The target is small ribosomal subunit protein bS20, from the Terrabacteria group.

Target sequence: MTSKKSAQKAARVSQRKAQRNKSIHSSVKTAVTKARKLILQNDLDAAQEAVKQAVKALDKAAQKGVIHPNNAARRKSRLMKRLNQTLAASQRQEE

Starting nanobody, numbered sequentially along the chain: QGQLVESGGGLVQPGGSLRLSCADAGDGFSSYTMAWYRQAPGKERELVARIIVFDNTSYADFVKGRFTISRDNAKSTLYLQMNSLKPEDTAMYYCARIKMSRTIERYWGQGTRVTVSA

This is the structural model for those sequences.
């Protein structure tokens, strides 16, 4: 026997969660895009900071259920692999 | 200011272990990348191990799992744990901070000597 008050509260909670999830998804996209761009530009100190922020955004999204934890882990791994590959190539050129 | 000081080198028998330390009193915020290099007499300085953001590590092929690079950011200290030492590991070992923006700049310590002999 759910009251009208309980149903109205549930609806507000659901709408607020949906808005937060959209914001989290957008934050992930922005952070990952920035990290990838800096890696491509070979700005590798800035890229490492941007990768740190992208990992934070991916972890938050997984914790909030916006993305699957396996998806977050895969995307973090791909970012780190790309960063490592670019770092190794840059160091070899400076020899 | 920003100076790297290595310690922990010495004389050790083959199969032994050493732990090198590198105090970095300098600017860890401007560079995520630190490394250990070594230079044997008559040879060029070569990369041993590198550490980057999230303490993600990579090693030269000759390390073959015997060495471990790590750092403690709270103490501004970089480490190299060297196990199963061989005579060919005898060298001067250098800590480096690597700045990677438009160019790659390496800032070296004075080095610490490691001698592996019976």

All structures and binding effects described here are predicted by computation, not measured in a laboratory.

## Mutant 1: I104R

In the binder's CDR3 loop, I104 rests against target S90 and E94. Is I104R an upgrade?

Prediction: No, a large downgrade. No reliable bound structure emerges, suggesting that a possible charge pair with E94 cannot replace isoleucine's packing. The starting design remains the template, the best design so far.

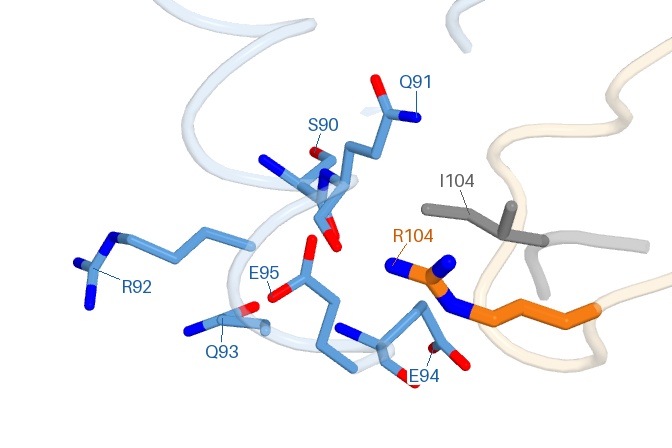
I104R overlaid on the earlier pose, with the old side chain gray, the new one orange and target residues, including S90 and E94, blue. Throughout, dashed lines are the polar contacts of just the one model drawn; only those that persist from model to model count as bonds in the text.

## Mutant 2: R50L

R50 in CDR2 hydrogen-bonds to target Q91. Does R50L make this a weaker binder?

Prediction: Not weaker; stronger, in fact. L50 packs against target L87, A88 and Q91, so a nonpolar side chain seems to suit this helix face. Binder I98 and R106 now engage Q91 and I52 reaches target N84, while I104 loses target S90. This mutant becomes the template.

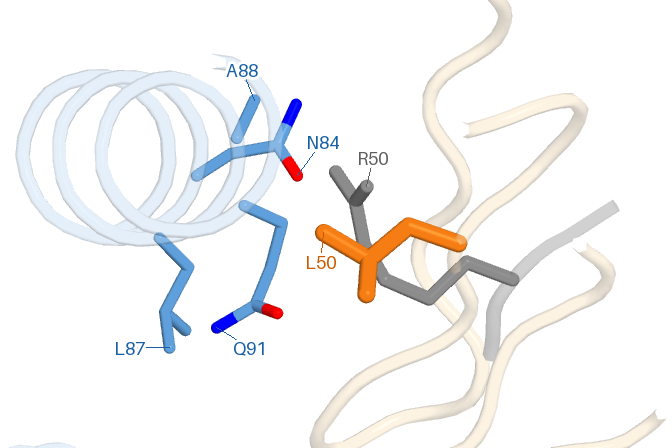
R50L beside target L87, A88 and Q91.

## Mutant 3: M100W

M100 in CDR3 lies against target L44 and L87, and its backbone hydrogen-bonds to L44 and D45. Does M100W bring stronger binding than the template's?

Prediction: No, binding weakens sharply. The complex cannot be modelled with confidence, perhaps because a rigid indole does not fit where flexible methionine does.

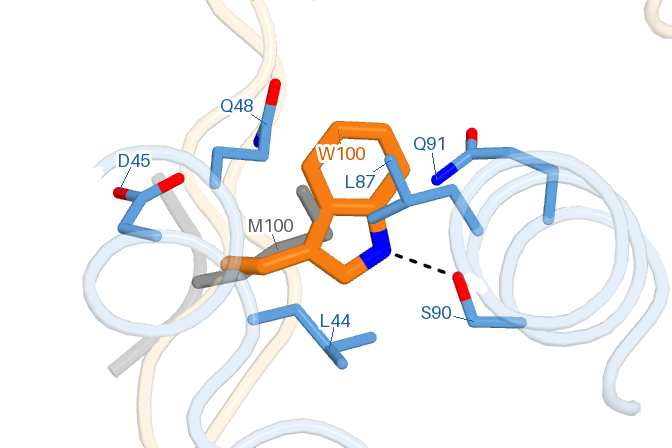
M100W near target L44, D45 and L87.

## Mutant 4: N56L

N56 in CDR2 touches target M80. Would N56L be a gain or a loss for binding?

Prediction: A heavy loss, leaving the binder's placement uncertain. Leucine would seem a good neighbor for methionine, so that contact does not explain the result.

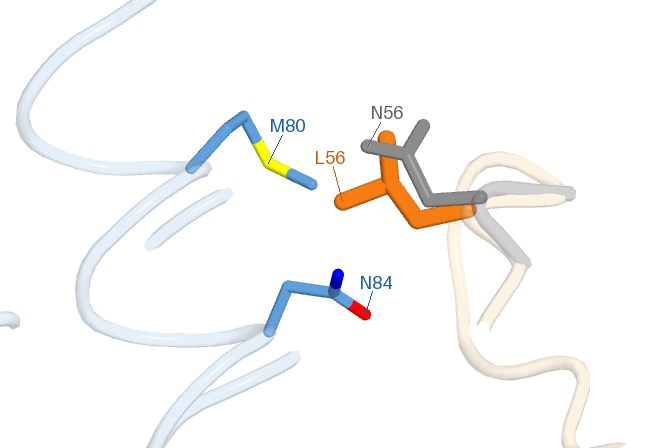
N56L overlaid on the earlier pose, near target M80 and N84.

## Mutant 5: I52S

I52 in CDR2 sits against target L83, N84 and L87. Is I52S an upgrade?

Prediction: No, a steep downgrade, with no dependable pose. Serine is probably too small and polar to cover the target's leucines.

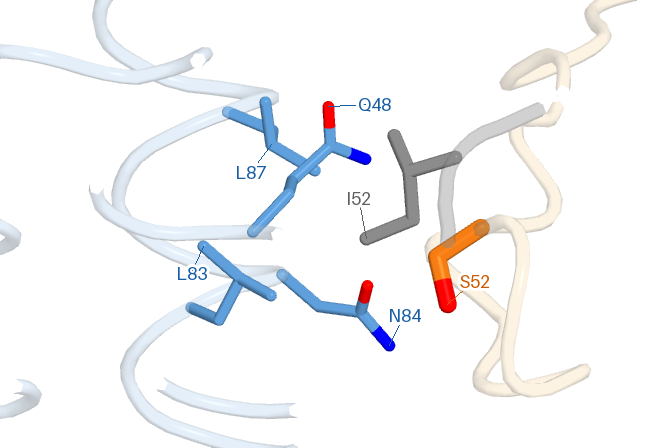
I52S facing target L83, N84 and L87.

## Mutant 6: L50I

The template's L50 meets target L87, A88 and Q91. Might L50I weaken binding?

Prediction: Yes, it gives a weaker binder. I50 keeps only Q91, possibly because branching nearer the backbone draws its bulk away from L87 and A88.

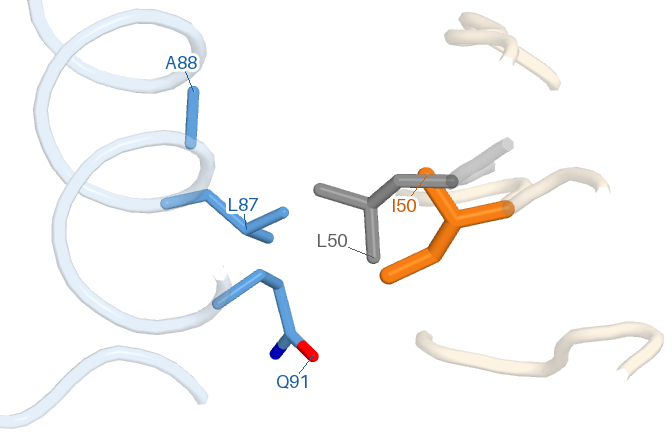
L50I beside target L87, A88 and Q91.

## Mutant 7: V53N

V53 in CDR2 contacts target Q48 and M80, with a backbone hydrogen bond to Q48. Does V53N bind more strongly than the template?

Prediction: No, far more weakly, and no convincing complex forms. Burying a polar amide in valine's place may be too costly.

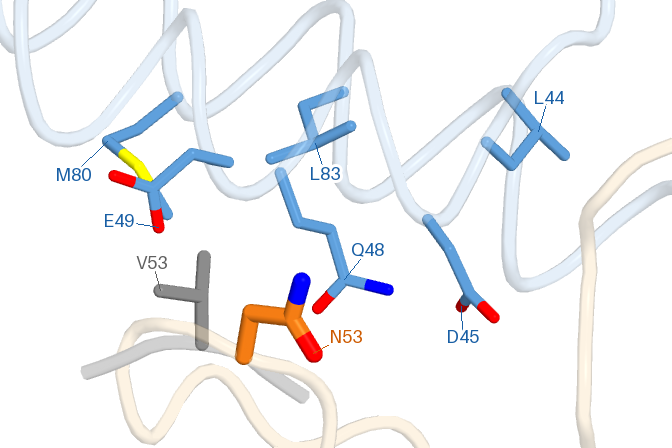
V53N overlaid on the earlier pose, near target Q48 and M80.

## Mutant 8: I52M

Binder I52 covers target L83, N84 and L87. Would I52M be a gain or a loss?

Prediction: A large loss, with the binding geometry unresolved. Since methionine is also nonpolar, isoleucine's branched shape seems to matter here.

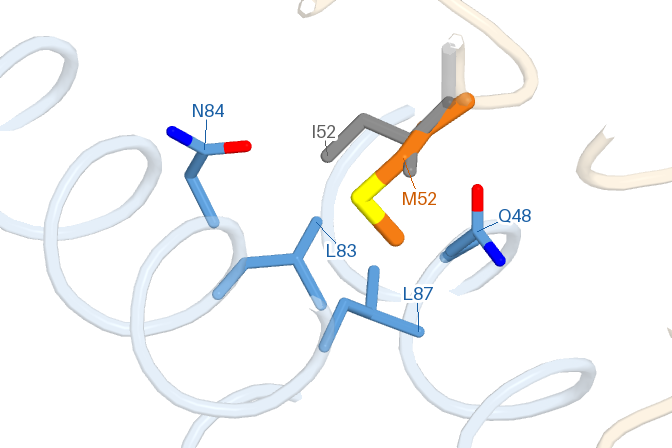
I52M overlaid on the earlier pose, facing target L83, N84 and L87.

## Mutant 9: L50G

Binder L50 leans on target L87, A88 and Q91. Is L50G an upgrade?

Prediction: No, a severe downgrade, without a trustworthy pose. Glycine leaves nothing to pack against the helix and may also loosen the binder's backbone.

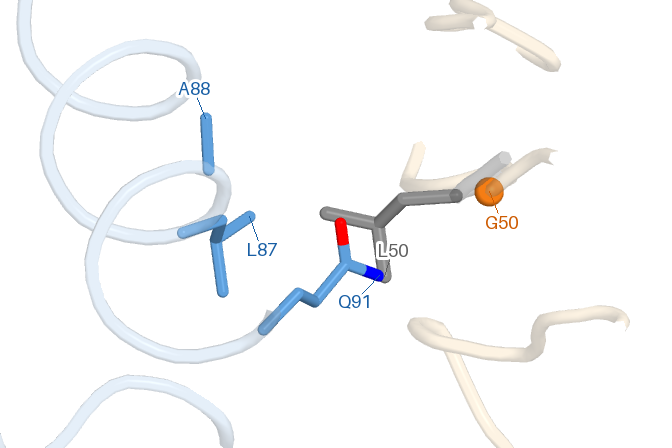
L50G beside target L87, A88 and Q91.

## Mutant 10: S58D

S58 in CDR2 hydrogen-bonds to target N84. Can you tell whether S58D makes a weaker binder?

Prediction: Yes, a weaker binder. D58 touches target A88 and forms a salt bridge with R92, but loses the N84 bond. The new charge pair apparently does not compensate.

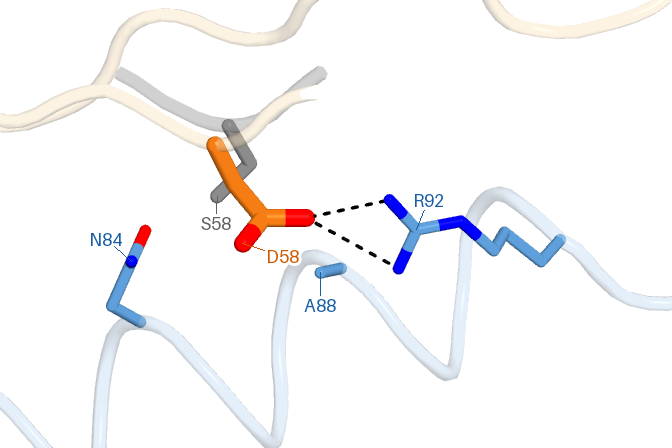
S58D near target N84, A88 and R92.

## Mutant 11: Y32K

Y32 in CDR1 lies along target Q48 and E49 and hydrogen-bonds to E49. Does Y32K bring stronger binding?

Prediction: No, binding weakens. Despite its complementary charge, K32 makes no lasting target contact, though binder V53 picks up target K52. Tyrosine's ring and hydroxyl probably hold this patch better than a mobile lysine.

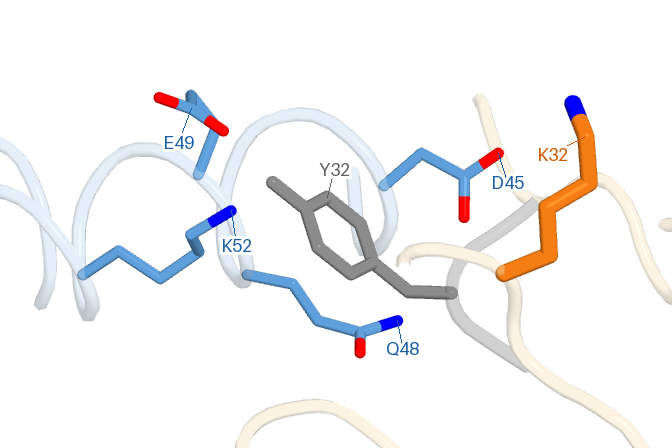
Y32K near target Q48, E49 and K52.

## Mutant 12: V53W

Binder V53 nestles against target Q48 and M80, its backbone bonded to Q48. Would V53W be a gain or a loss?

Prediction: A major loss. The binder cannot be placed reliably, and tryptophan likely crowds a space suited to valine.

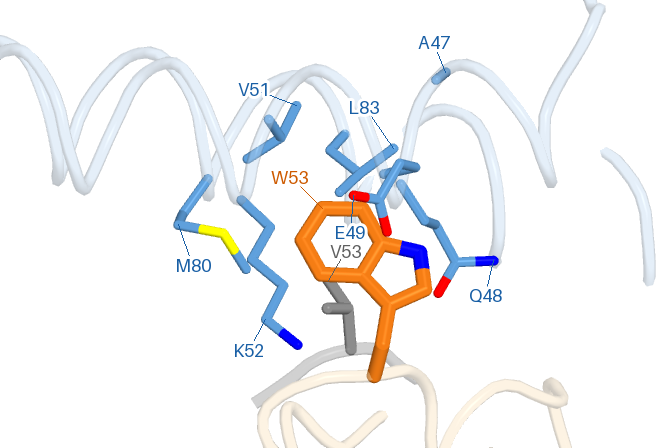
V53W overlaid on the earlier pose, among target Q48, K52 and M80.

## Mutant 13: S58E

The template still has S58 hydrogen-bonded to target N84. Is S58E an upgrade?

Prediction: No, a downgrade. E58 both bonds to and packs against N84, so contacts alone give no explanation. Taken with S58D, this hints that negative charge is unwelcome here.

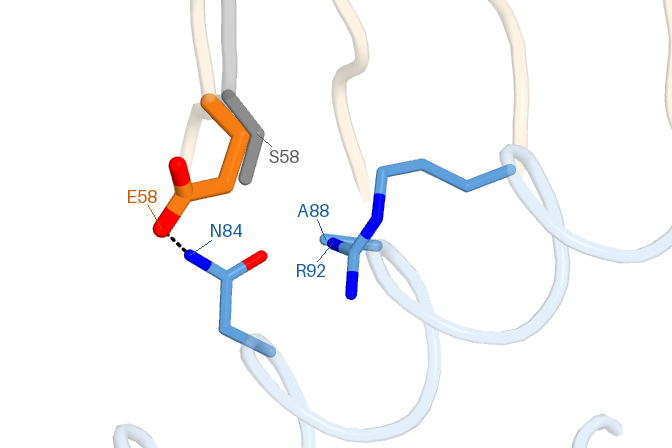
S58E near target N84, A88 and R92.

## Mutant 14: S58G

S58G removes the side chain of binder S58, a hydrogen-bond partner of target N84. Does this substitution make a weaker binder?

Prediction: Yes, much weaker, with no clear binding mode. Losing the hydroxyl and freeing the backbone may both contribute.

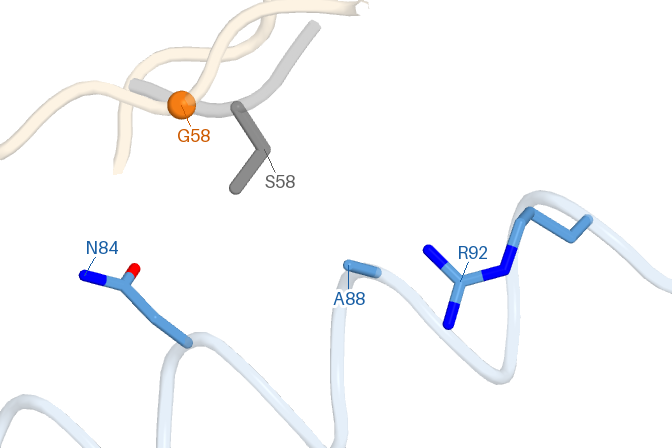
S58G near target N84, A88 and R92.

## Mutant 15: S101T

S101 in CDR3 only grazes target loop residues N42 and D43. Does S101T strengthen binding?

Prediction: No, binding roughly matches the template's. T101 brushes the same residues plus target L44, probably too lightly to matter. The template keeps serine.

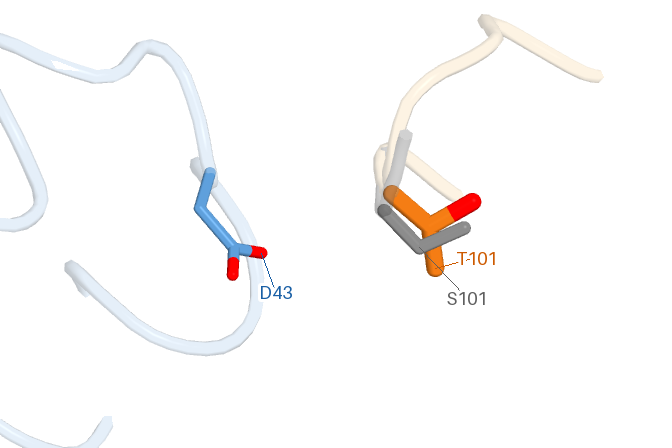
S101T beside target D43.

## Mutant 16: F54L

F54 in CDR2 presses on target K52, V55 and M80. Would F54L be a gain or a loss?

Prediction: A gain. L54 keeps K52 and V55 but releases M80. Binder V53 trades target M80 for K52, and binder L50 loses target Q91. The contacts do not readily explain the gain, though a smaller side chain may let the loop settle better. F54L joins R50L in the template.

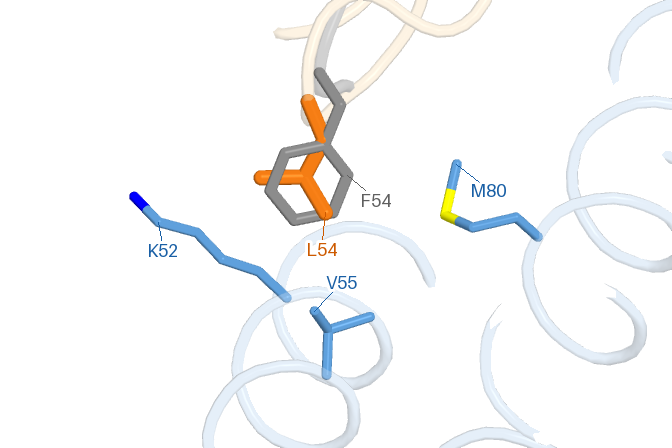
F54L facing target K52, V55 and M80.

## Mutant 17: S58N

In this template, S58 makes only glancing contact with target N84 and A88. Is S58N an upgrade?

Prediction: Yes, an upgrade. N58 packs against both and hydrogen-bonds to N84, while binder I104 loses target E94. The amide plausibly offers more reach than serine without an acid's charge. S58N enters the template.

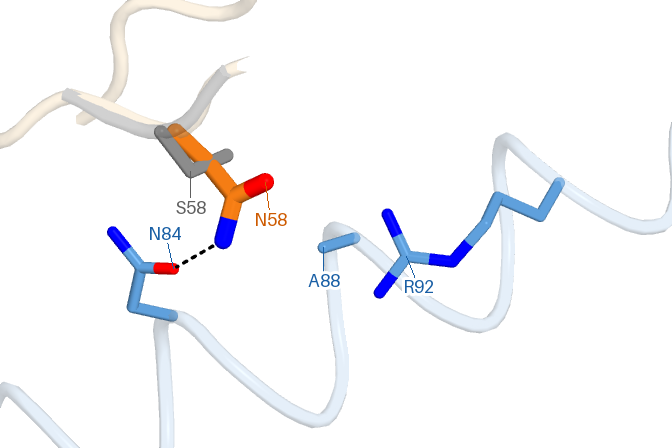
S58N near target N84, A88 and R92.

## Mutant 18: N56V

Binder N56 now hydrogen-bonds to target N84 as well as touching M80. Might N56V make a weaker binder?

Prediction: Yes, far weaker. V56 rests on N84 without a hydrogen bond and loses M80. With leucine also faring badly, this position seems to need asparagine's polarity or its backbone preferences.

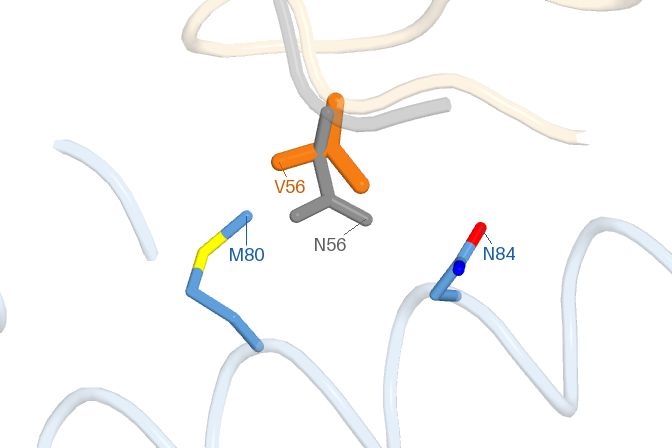
N56V near target M80 and N84.

## What the target wants

The best design carries R50L, F54L and S58N. It is predicted to bind far better than the starting nanobody, through a confidently modelled interface.

Final sequence: QGQLVESGGGLVQPGGSLRLSCADAGDGFSSYTMAWYRQAPGKERELVALIIVLDNTNYADFVKGRFTISRDNAKSTLYLQMNSLKPEDTAMYYCARIKMSRTIERYWGQGTRVTVSA

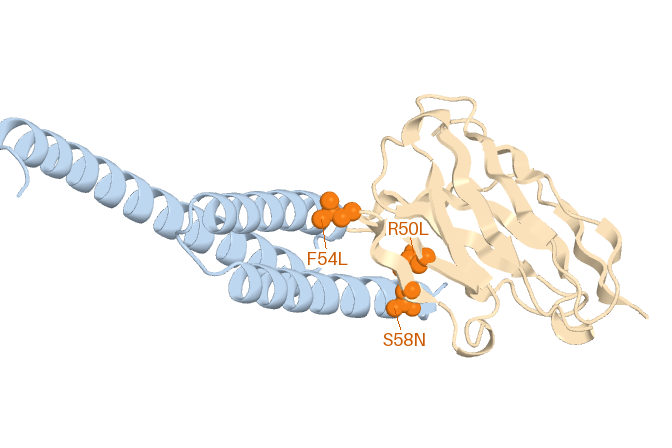
The final complex, with the target pale blue, the binder pale orange and the substituted side chains as orange spheres.

The predictions favor closely fitted aliphatic side chains against the target's helices. Binder L50 covers target L87 and A88, and again reaches Q91 in the final model. Binder I52 covers target L83, N84 and L87, while V53 and L54 together meet target Q48, K52 and V55. In CDR3, flexible M100 spans target L44 and L87, and I104 rests on target S90.

Around this packing, they favor neutral hydrogen-bonding groups: tyrosine at binder position 32 for target E49, and asparagines at 56 and 58 for target N84. Position 101 accepts serine or threonine.

They disfavor tryptophan at binder positions 53 and 100, glycine at 50 and 58, small polar residues at 52 and 53, and aliphatic ones at 56. The charges tried at 32, 58 and 104 all lower predicted binding despite opposite charges nearby. Even L50I and I52M lose ground, so the predictions reward matching shape as well as chemistry.